Side-chain changes in a nanobody against a helix-turn-helix domain protein

The surface that the nanobody covered on its target, a helix-turn-helix domain protein, was formed by two helical stretches and an adjoining loop. Hydrophobic and aromatic side chains lay in the middle, with a lysine and an aspartate at one edge and glutamates in the loop. Every structure here was a computer model, and each verdict on binding came from a prediction about the interface rather than from an experiment.

Target sequence: MAMGVHPLNKDKFYKAMNLYISGQVSQVKAAKIAGCSKPTFLKYANKIYGGEELPDNLWGKKND

Starting nanobody sequence: QVQLVESGGGLVQAGGSLRLSCAASGSISSYLLTGWYRQAPGKQRELVAAITSVGTIKYADSVKGRFTLSRDNAKNTVYLQMNSLKPEDTAVYYCNVYSRSSYWGQGTQVTVSS

Co-folded model of the target and the binder:
């Protein structure tokens, strides 16, 4: 992959996160909506609940 | 930019109660999460309680049954009612809102004496 990671779509990710934490979708379905694996989705859900910032490079390079 | 105003901290004896308040400048029902975190000296900051945009609440295991998070959407304020306080609850308590980034209050000290 050109950048070493799959950039996530920010809007899809937060749509999925909102559905997941509100109990509207399963972990598997939320990960599919977000466009990532279930372990990756859960890692970032745990960071959000932990009060941690998500890395900016999840969405792409800062200097595109 | 979100502004957060915290109040209600203080010194209390073990077994006592405190109520923390956090008023936000924006509509709190629109945030992904709104809630309280705490940090004791030498420890990592930890979640205490958070409420989602639809009203689902998550508590840390250590506070379940003793702390109650509530939200007043008309006042854009969240409350943390802390009952049966223990010395282990001593920490700086921070209000947090999360949308696509975290916004933190300045923190309020809660000290529980034995």
């Amino acid at each position: 992959m050109a950048m070493g990671v799959h950039p996530l779509n920010k809007d899809k990710f937060y749509k999925a996160m909102n559905l997941y934490i509100s109990g509207q979708v399963s972990q598997v379905k939320a990960a599919k909506i977000a466009g990532c694996s279930k372990p990756t989705f859960l890692k970032y859900a745990n960071k959000i609940y932990g009060g941690e910032e998500l890395p900016d490079n999840l969405w792409g390079k800062k200097n595109d | 930019q979100v502004q957060l105003v915290e109040s209600g901290g203080g010194l209390v004896q073990a077994g006592g109660s405190l109520r923390l308040s956090c008023a936000a400048s924006g509509s709190i029902s629109s945030y992904l999460l709104t809630g309280w975190y705490r940090q004791a000296p030498g420890k990592q900051r930890e979640l205490v309680a958070a409420i989602t945009s639809v009203g689902t609440i998550k508590y840390a295991d250590s506070v379940k049954g003793r702390f109650t998070l509530s939200r007043d959407n008309a006042k854009n304020t969240v409350y943390l009612q802390m009952n049966s306080l223990k010395p282990e609850d001593t920490a700086v308590y921070y209000c947090n809102v999360y949308s696509r980034s975290s916004y933190w209050g300045q923190g309020t000290q809660v000290t529980v004496s034995s």

Residues are numbered sequentially along each chain, not by an antibody scheme. At the start, the binder's CDR1 leucines, Leu32 and Leu33, lay over the target's Ile21 and its neighbors. CDR2 reached the target's Asn18, Ser22 and Tyr49, while CDR3 stretched from its Lys10 to its Glu53. Each design was made from, and compared with, the best one so far, called the template.

The first design put isoleucine in place of Tyr98 in CDR3, and it ranked worse than the starting nanobody. The tyrosine had hydrogen-bonded to the target's Tyr14 and rested against both that ring and Ile48. Isoleucine is hydrophobic but lacks the ring and the hydroxyl. The variant could not be placed reliably on the target, so its contacts were unknown.

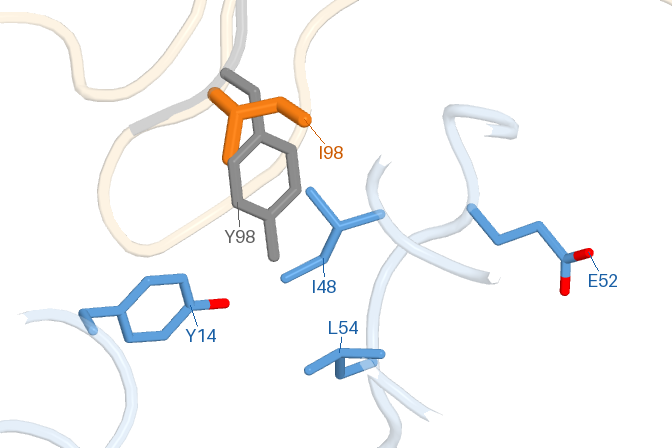
Isoleucine in place of Tyr98 near the target's Tyr14 and Ile48, with the old side chain gray, the new one orange and target residues blue. Each close-up shows one of several predicted models, with close polar atoms joined by dashes; the description keeps to bonds found in a majority of the models.

Serine in place of the same Tyr98 also scored below the template. It only grazed the target's Ile48 and made no bond to Tyr14, and elsewhere the binder's Ser101 lost its hydrogen bond to the target's Glu53. Since neither a hydrophobic group nor a small hydroxyl had sufficed, the site probably needed tyrosine's combination of reach, ring and polar tip.

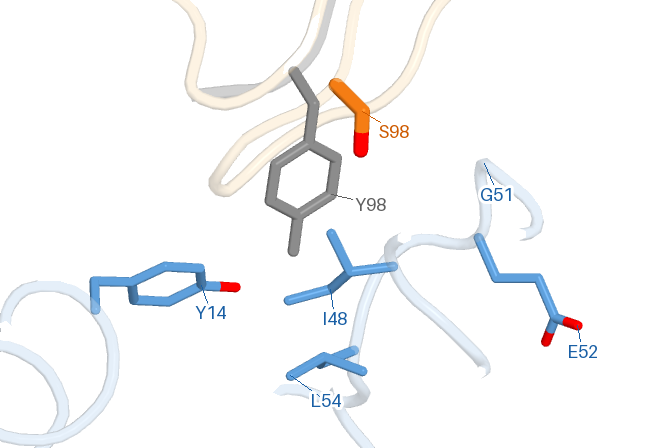
Serine in place of Tyr98, with the target's Tyr14, Ile48 and Leu54.

With proline in place of Ser101, also in CDR3, binding was predicted to weaken. Serine had hydrogen-bonded to the target's Glu53, which proline hardly reached. The binder's Ser102 gained a bond to that glutamate, but its Arg100 lost contact with the target's Lys10. Proline donates no hydrogen bond and restricts the backbone, and either property may have contributed.

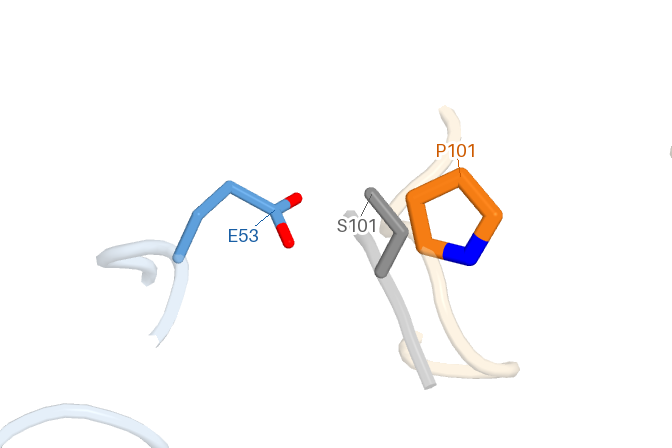
Proline in place of Ser101, beside the target's Glu53.

The next design combined threonine in place of Ser99, arginine in place of Ser101 and threonine in place of Ser102. It ranked better and became the template. Arg101 formed a salt bridge with the target's Glu53, a natural partner for a positive charge. Thr102 kept its backbone hydrogen bond to that glutamate and now also leaned against it. Thr99, like the serine before it, merely brushed the target's Tyr14, although the backbone of the binder's Arg100 gained a bond there. The gain could not be assigned to any one mutation.

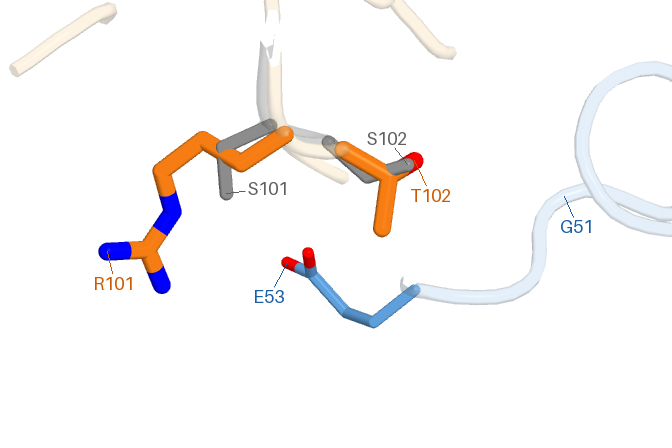
Arginine in place of Ser101 and threonine in place of Ser102, with the target's Gly51 and Glu53.

Tyrosine in place of the new Thr102 scored far below the template. Threonine had fitted against the target's Glu53, whereas the variant had no dependable modelled position. The long side chain may have been hard to accommodate beside the target's loop, but there were no contacts to confirm this.

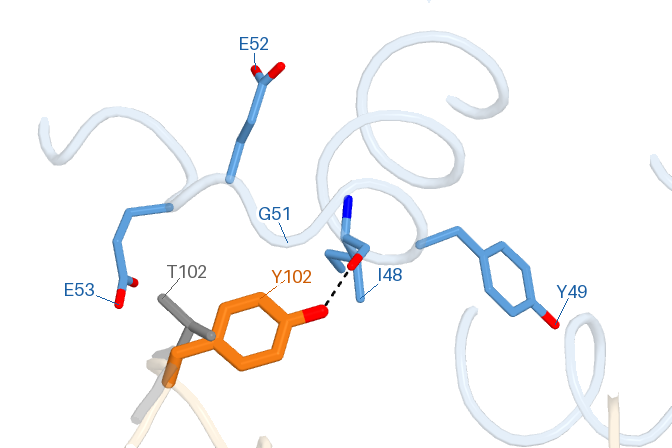
Tyrosine in place of Thr102, near the target's Ile48, Gly51 and Glu53.

Tryptophan in place of Thr52, in CDR2, was predicted to weaken binding greatly. The small threonine had sat directly against the target's Ile21, and with tryptophan the model settled on no trustworthy arrangement. A plausible inference was that the helix left too little room for a double ring.

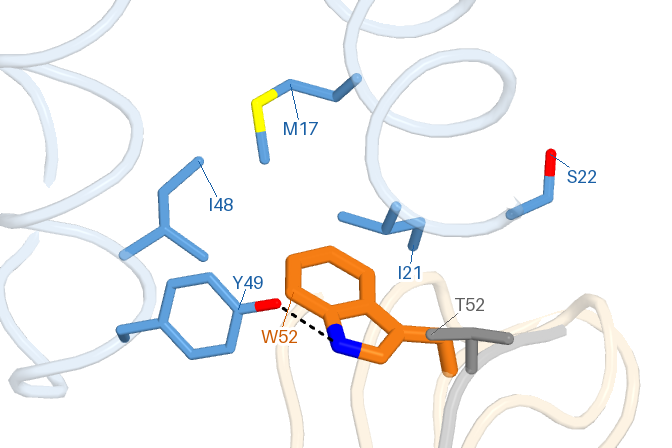
Tryptophan in place of Thr52, with the target's Met17, Ile21 and Ser22.

Histidine in place of Thr102 ranked better, and this design became the template. Threonine had engaged only the target's Glu53. Histidine kept the backbone bond there, lay against the target's Ile48, Gly51, Glu52 and Glu53, and hydrogen-bonded to the backbone of Ile48 and Glu52. The binder's framework residue Tyr37 also gained a bond to the Ile48 backbone, while Arg101 lost its salt bridge. A compact ring with two nitrogens seemed to suit the exposed backbone at the end of the helix, as the longer tyrosine had not.

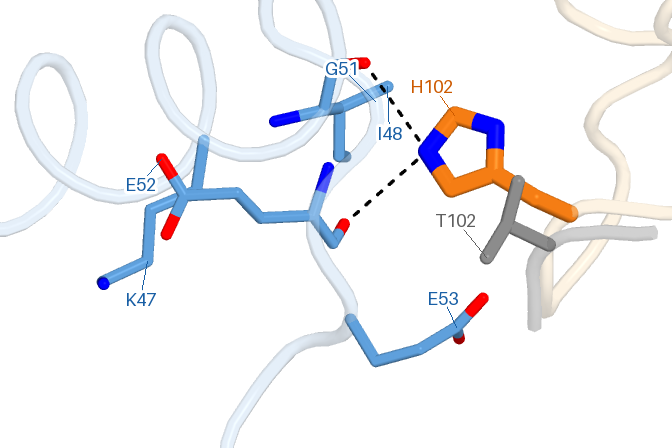
Histidine in place of Thr102, among the target's Ile48, Gly51, Glu52 and Glu53.

Alanine in place of Ser53, in CDR2, left the ranking about the same, and the template was kept. Serine's hydrogen bond to the target's Asn18 gave way to a faint touch, and a few contacts elsewhere lapsed. The bond apparently added little, as often happens when water can satisfy the same polar groups.

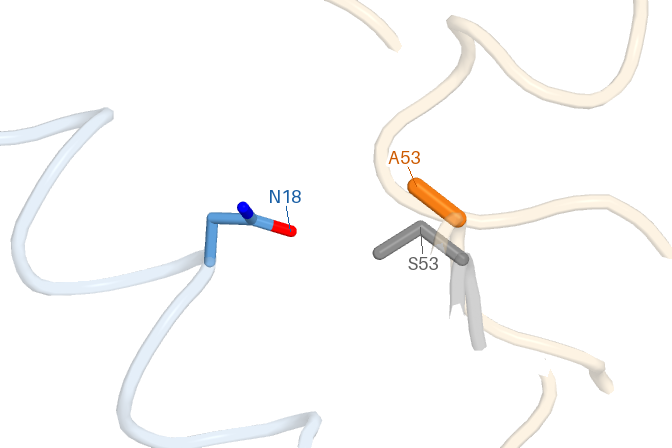
Alanine in place of Ser53, beside the target's Asn18.

A design with tryptophan in place of Arg100, in CDR3, ranked far worse. Arginine had lain along the target's Lys10 and Tyr14, with a salt bridge to Asp11 and a backbone hydrogen bond to Tyr14, though its charge sat close to that of Lys10. Tryptophan kept only the packing against Tyr14. Its rigid bulk may have fitted this polar edge poorly, but this design alone could not show which loss mattered.

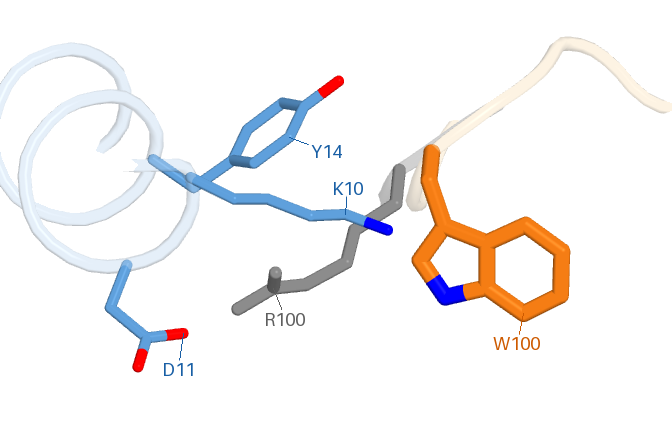
Tryptophan in place of Arg100, with the target's Lys10, Asp11 and Tyr14.

Asparagine in place of Lys58 in CDR2, glutamate in place of Arg101 and proline in place of His102 together scored below the template. Asn58 hydrogen-bonded to the target's Tyr49, against which the lysine had rested. Glu101 brought a negative charge near the target's Glu53, which arginine had by then scarcely touched. Pro102 still met the target's Gly51 and Glu53 but lacked histidine's hydrogen bonds, and the binder's Tyr98 shifted from Tyr14 toward the target's loop. Repulsion and lost bonds were both plausible causes, and this design could not separate them.

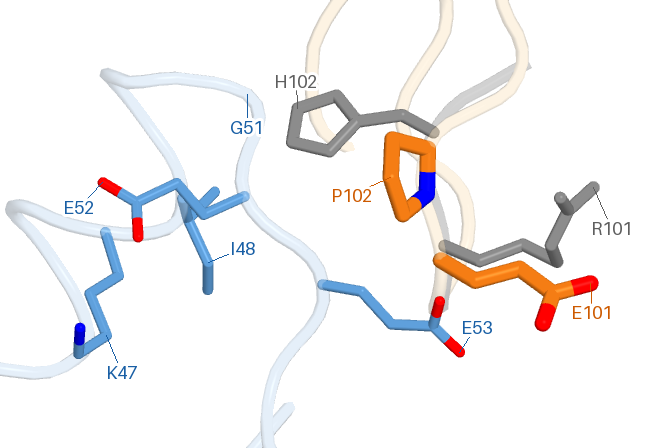
Glutamate in place of Arg101 and proline in place of His102, near the target's Gly51, Glu52 and Glu53.

Threonine in place of Arg100 scored about level with the template, which stayed unchanged. It still lay against the target's Lys10 and Tyr14, but gave up the salt bridge to Asp11 and the backbone bond to Tyr14. It also removed the positive charge beside Lys10, which may have offset those losses. The salt bridge was thus dispensable, and tryptophan's poor showing more likely reflected its shape or its lost contact with Lys10.

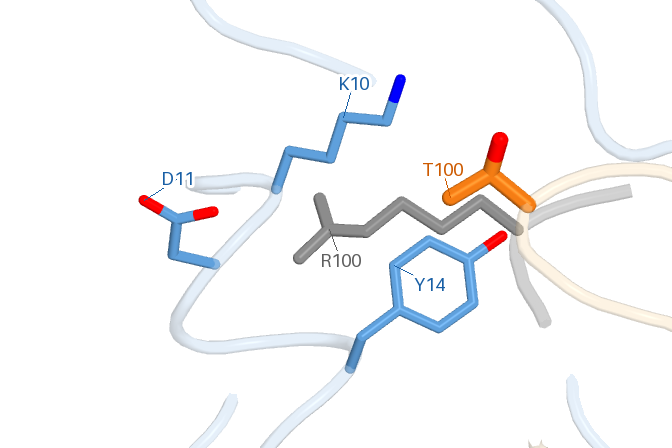
Threonine in place of Arg100, with the target's Lys10, Asp11 and Tyr14.

Another design carried arginine in place of Leu32, proline in place of Leu33 and proline in place of Arg101. Its predicted binding was far weaker, and no reliable complex emerged. In the template, Leu32 covered the target's Met17, Asn18 and Ile21, and Leu33 bridged Ile21 and Tyr49. A charge and a backbone constraint would be expected to disturb this largely hydrophobic patch. However, proline at binder position 101 had already been unfavorable alone, so the blame could not be apportioned.

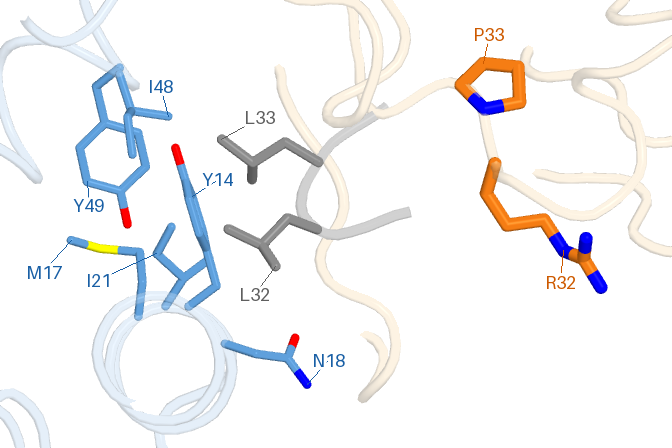
Arginine in place of Leu32 and proline in place of Leu33, laid onto the earlier design's pose near the target's Met17, Ile21 and Tyr49.

Serine in place of Thr52 was predicted to strengthen binding, and it was carried forward in a new template. Threonine had by then touched the target's Ile21 and Ser22. Serine kept only Ile21, while the binder's Thr56 gained contact with Ser22. Removing a methyl group may have let CDR2 settle more comfortably on the helix, in keeping with the result for tryptophan.

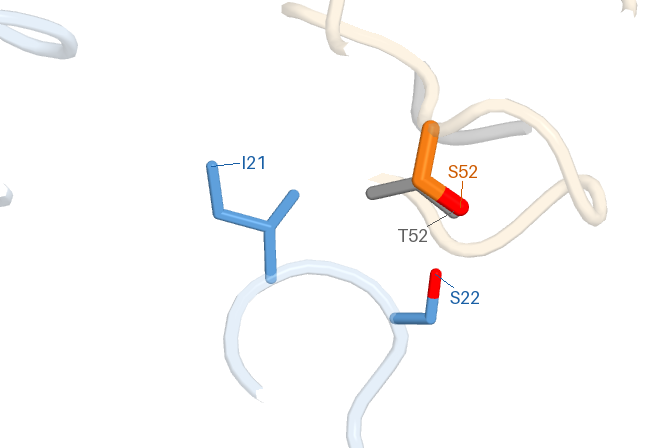
Serine in place of Thr52, beside the target's Ile21 and Ser22.

The combination of phenylalanine in place of Ser52, valine in place of Tyr98 and glycine in place of Arg100 ranked far worse. Phe52 spread over the target's Met17, Ile21 and Tyr49, but the binder's Leu32 lost Met17 and Asn18, and its Leu33 lost Ile21. Val98 kept the target's Ile48 without reaching Tyr14. Gly100 made backbone hydrogen bonds to the target's Tyr14 and Trp59 but lacked arginine's packing. Although no mutation was isolated, the result agreed with the earlier penalties for enlarging binder position 52 and replacing Tyr98.

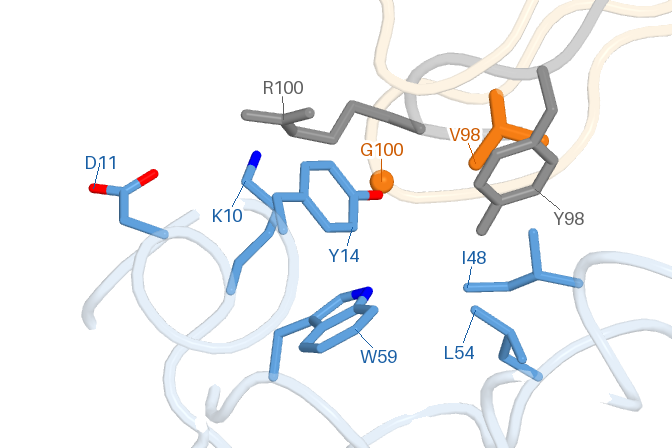
Valine in place of Tyr98 and glycine in place of Arg100, with the target's Tyr14, Ile48 and Trp59.

Serine in place of His102, a return to the starting residue, scored below the template. The backbone bond to the target's Glu53 survived, but the ring's packing and its bonds to the Ile48 and Glu52 backbone disappeared. This supported the inference that the histidine side chain itself was responsible for its benefit.

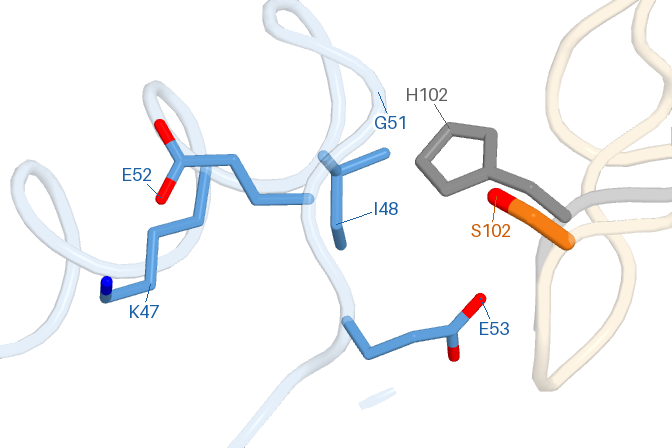
Serine in place of His102, near the target's Ile48, Glu52 and Glu53.

Aspartate in place of Leu33, in CDR1, was predicted to weaken binding sharply. Leucine had nestled against the target's Ile21 and Tyr49, and the shorter aspartate only skimmed them. The likely costs were lost hydrophobic packing and a poorly solvated charge.

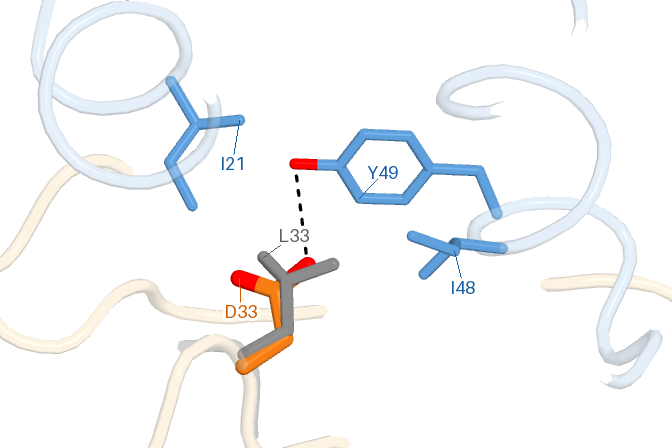
Aspartate in place of Leu33, with the target's Ile21, Ile48 and Tyr49.

The best design overall was the template carrying Ser52, Thr99, Arg101 and His102. It ranked far better than the starting nanobody, and its interface was modelled with confidence.

Final nanobody sequence: QVQLVESGGGLVQAGGSLRLSCAASGSISSYLLTGWYRQAPGKQRELVAAISSVGTIKYADSVKGRFTLSRDNAKNTVYLQMNSLKPEDTAVYYCNVYTRRHYWGQGTQVTVSS

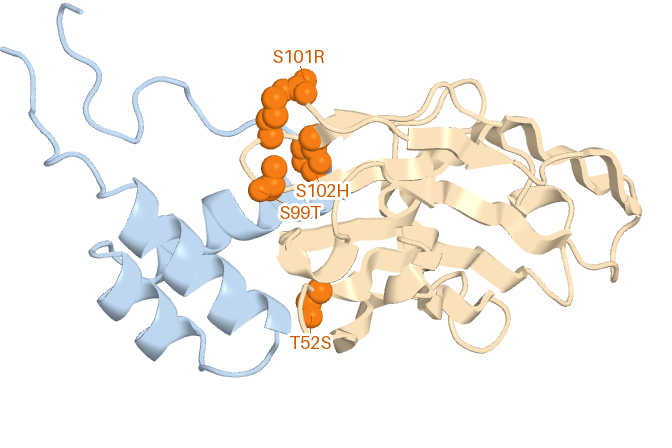
The final complex, with the target pale blue, the binder pale orange and the side chains that differ from the start as orange spheres.

For this target, the predictions favored hydrophobic cover over its Met17, Ile21 and Tyr49, supplied by the binder's Leu32 and Leu33, although only Leu33 was changed alone. They favored tyrosine at binder position 98 to span the target's Tyr14 and Ile48, histidine at 102 to meet the backbone around the target's Ile48 and Glu52, and a small serine at 52 against Ile21. The binder's Tyr37 and Trp104 also contacted the target near Gly51 but were never varied. There was more freedom at binder position 53, which accepted alanine, and at 100, which accepted threonine, and the final model did without the earlier salt bridges to the target's Asp11 and Glu53. The predictions disfavored large aromatic side chains at binder positions 52, 100 and 102, aspartate at 33, smaller replacements for Tyr98, proline at 101 and, less certainly, a negative charge facing the target's Glu53.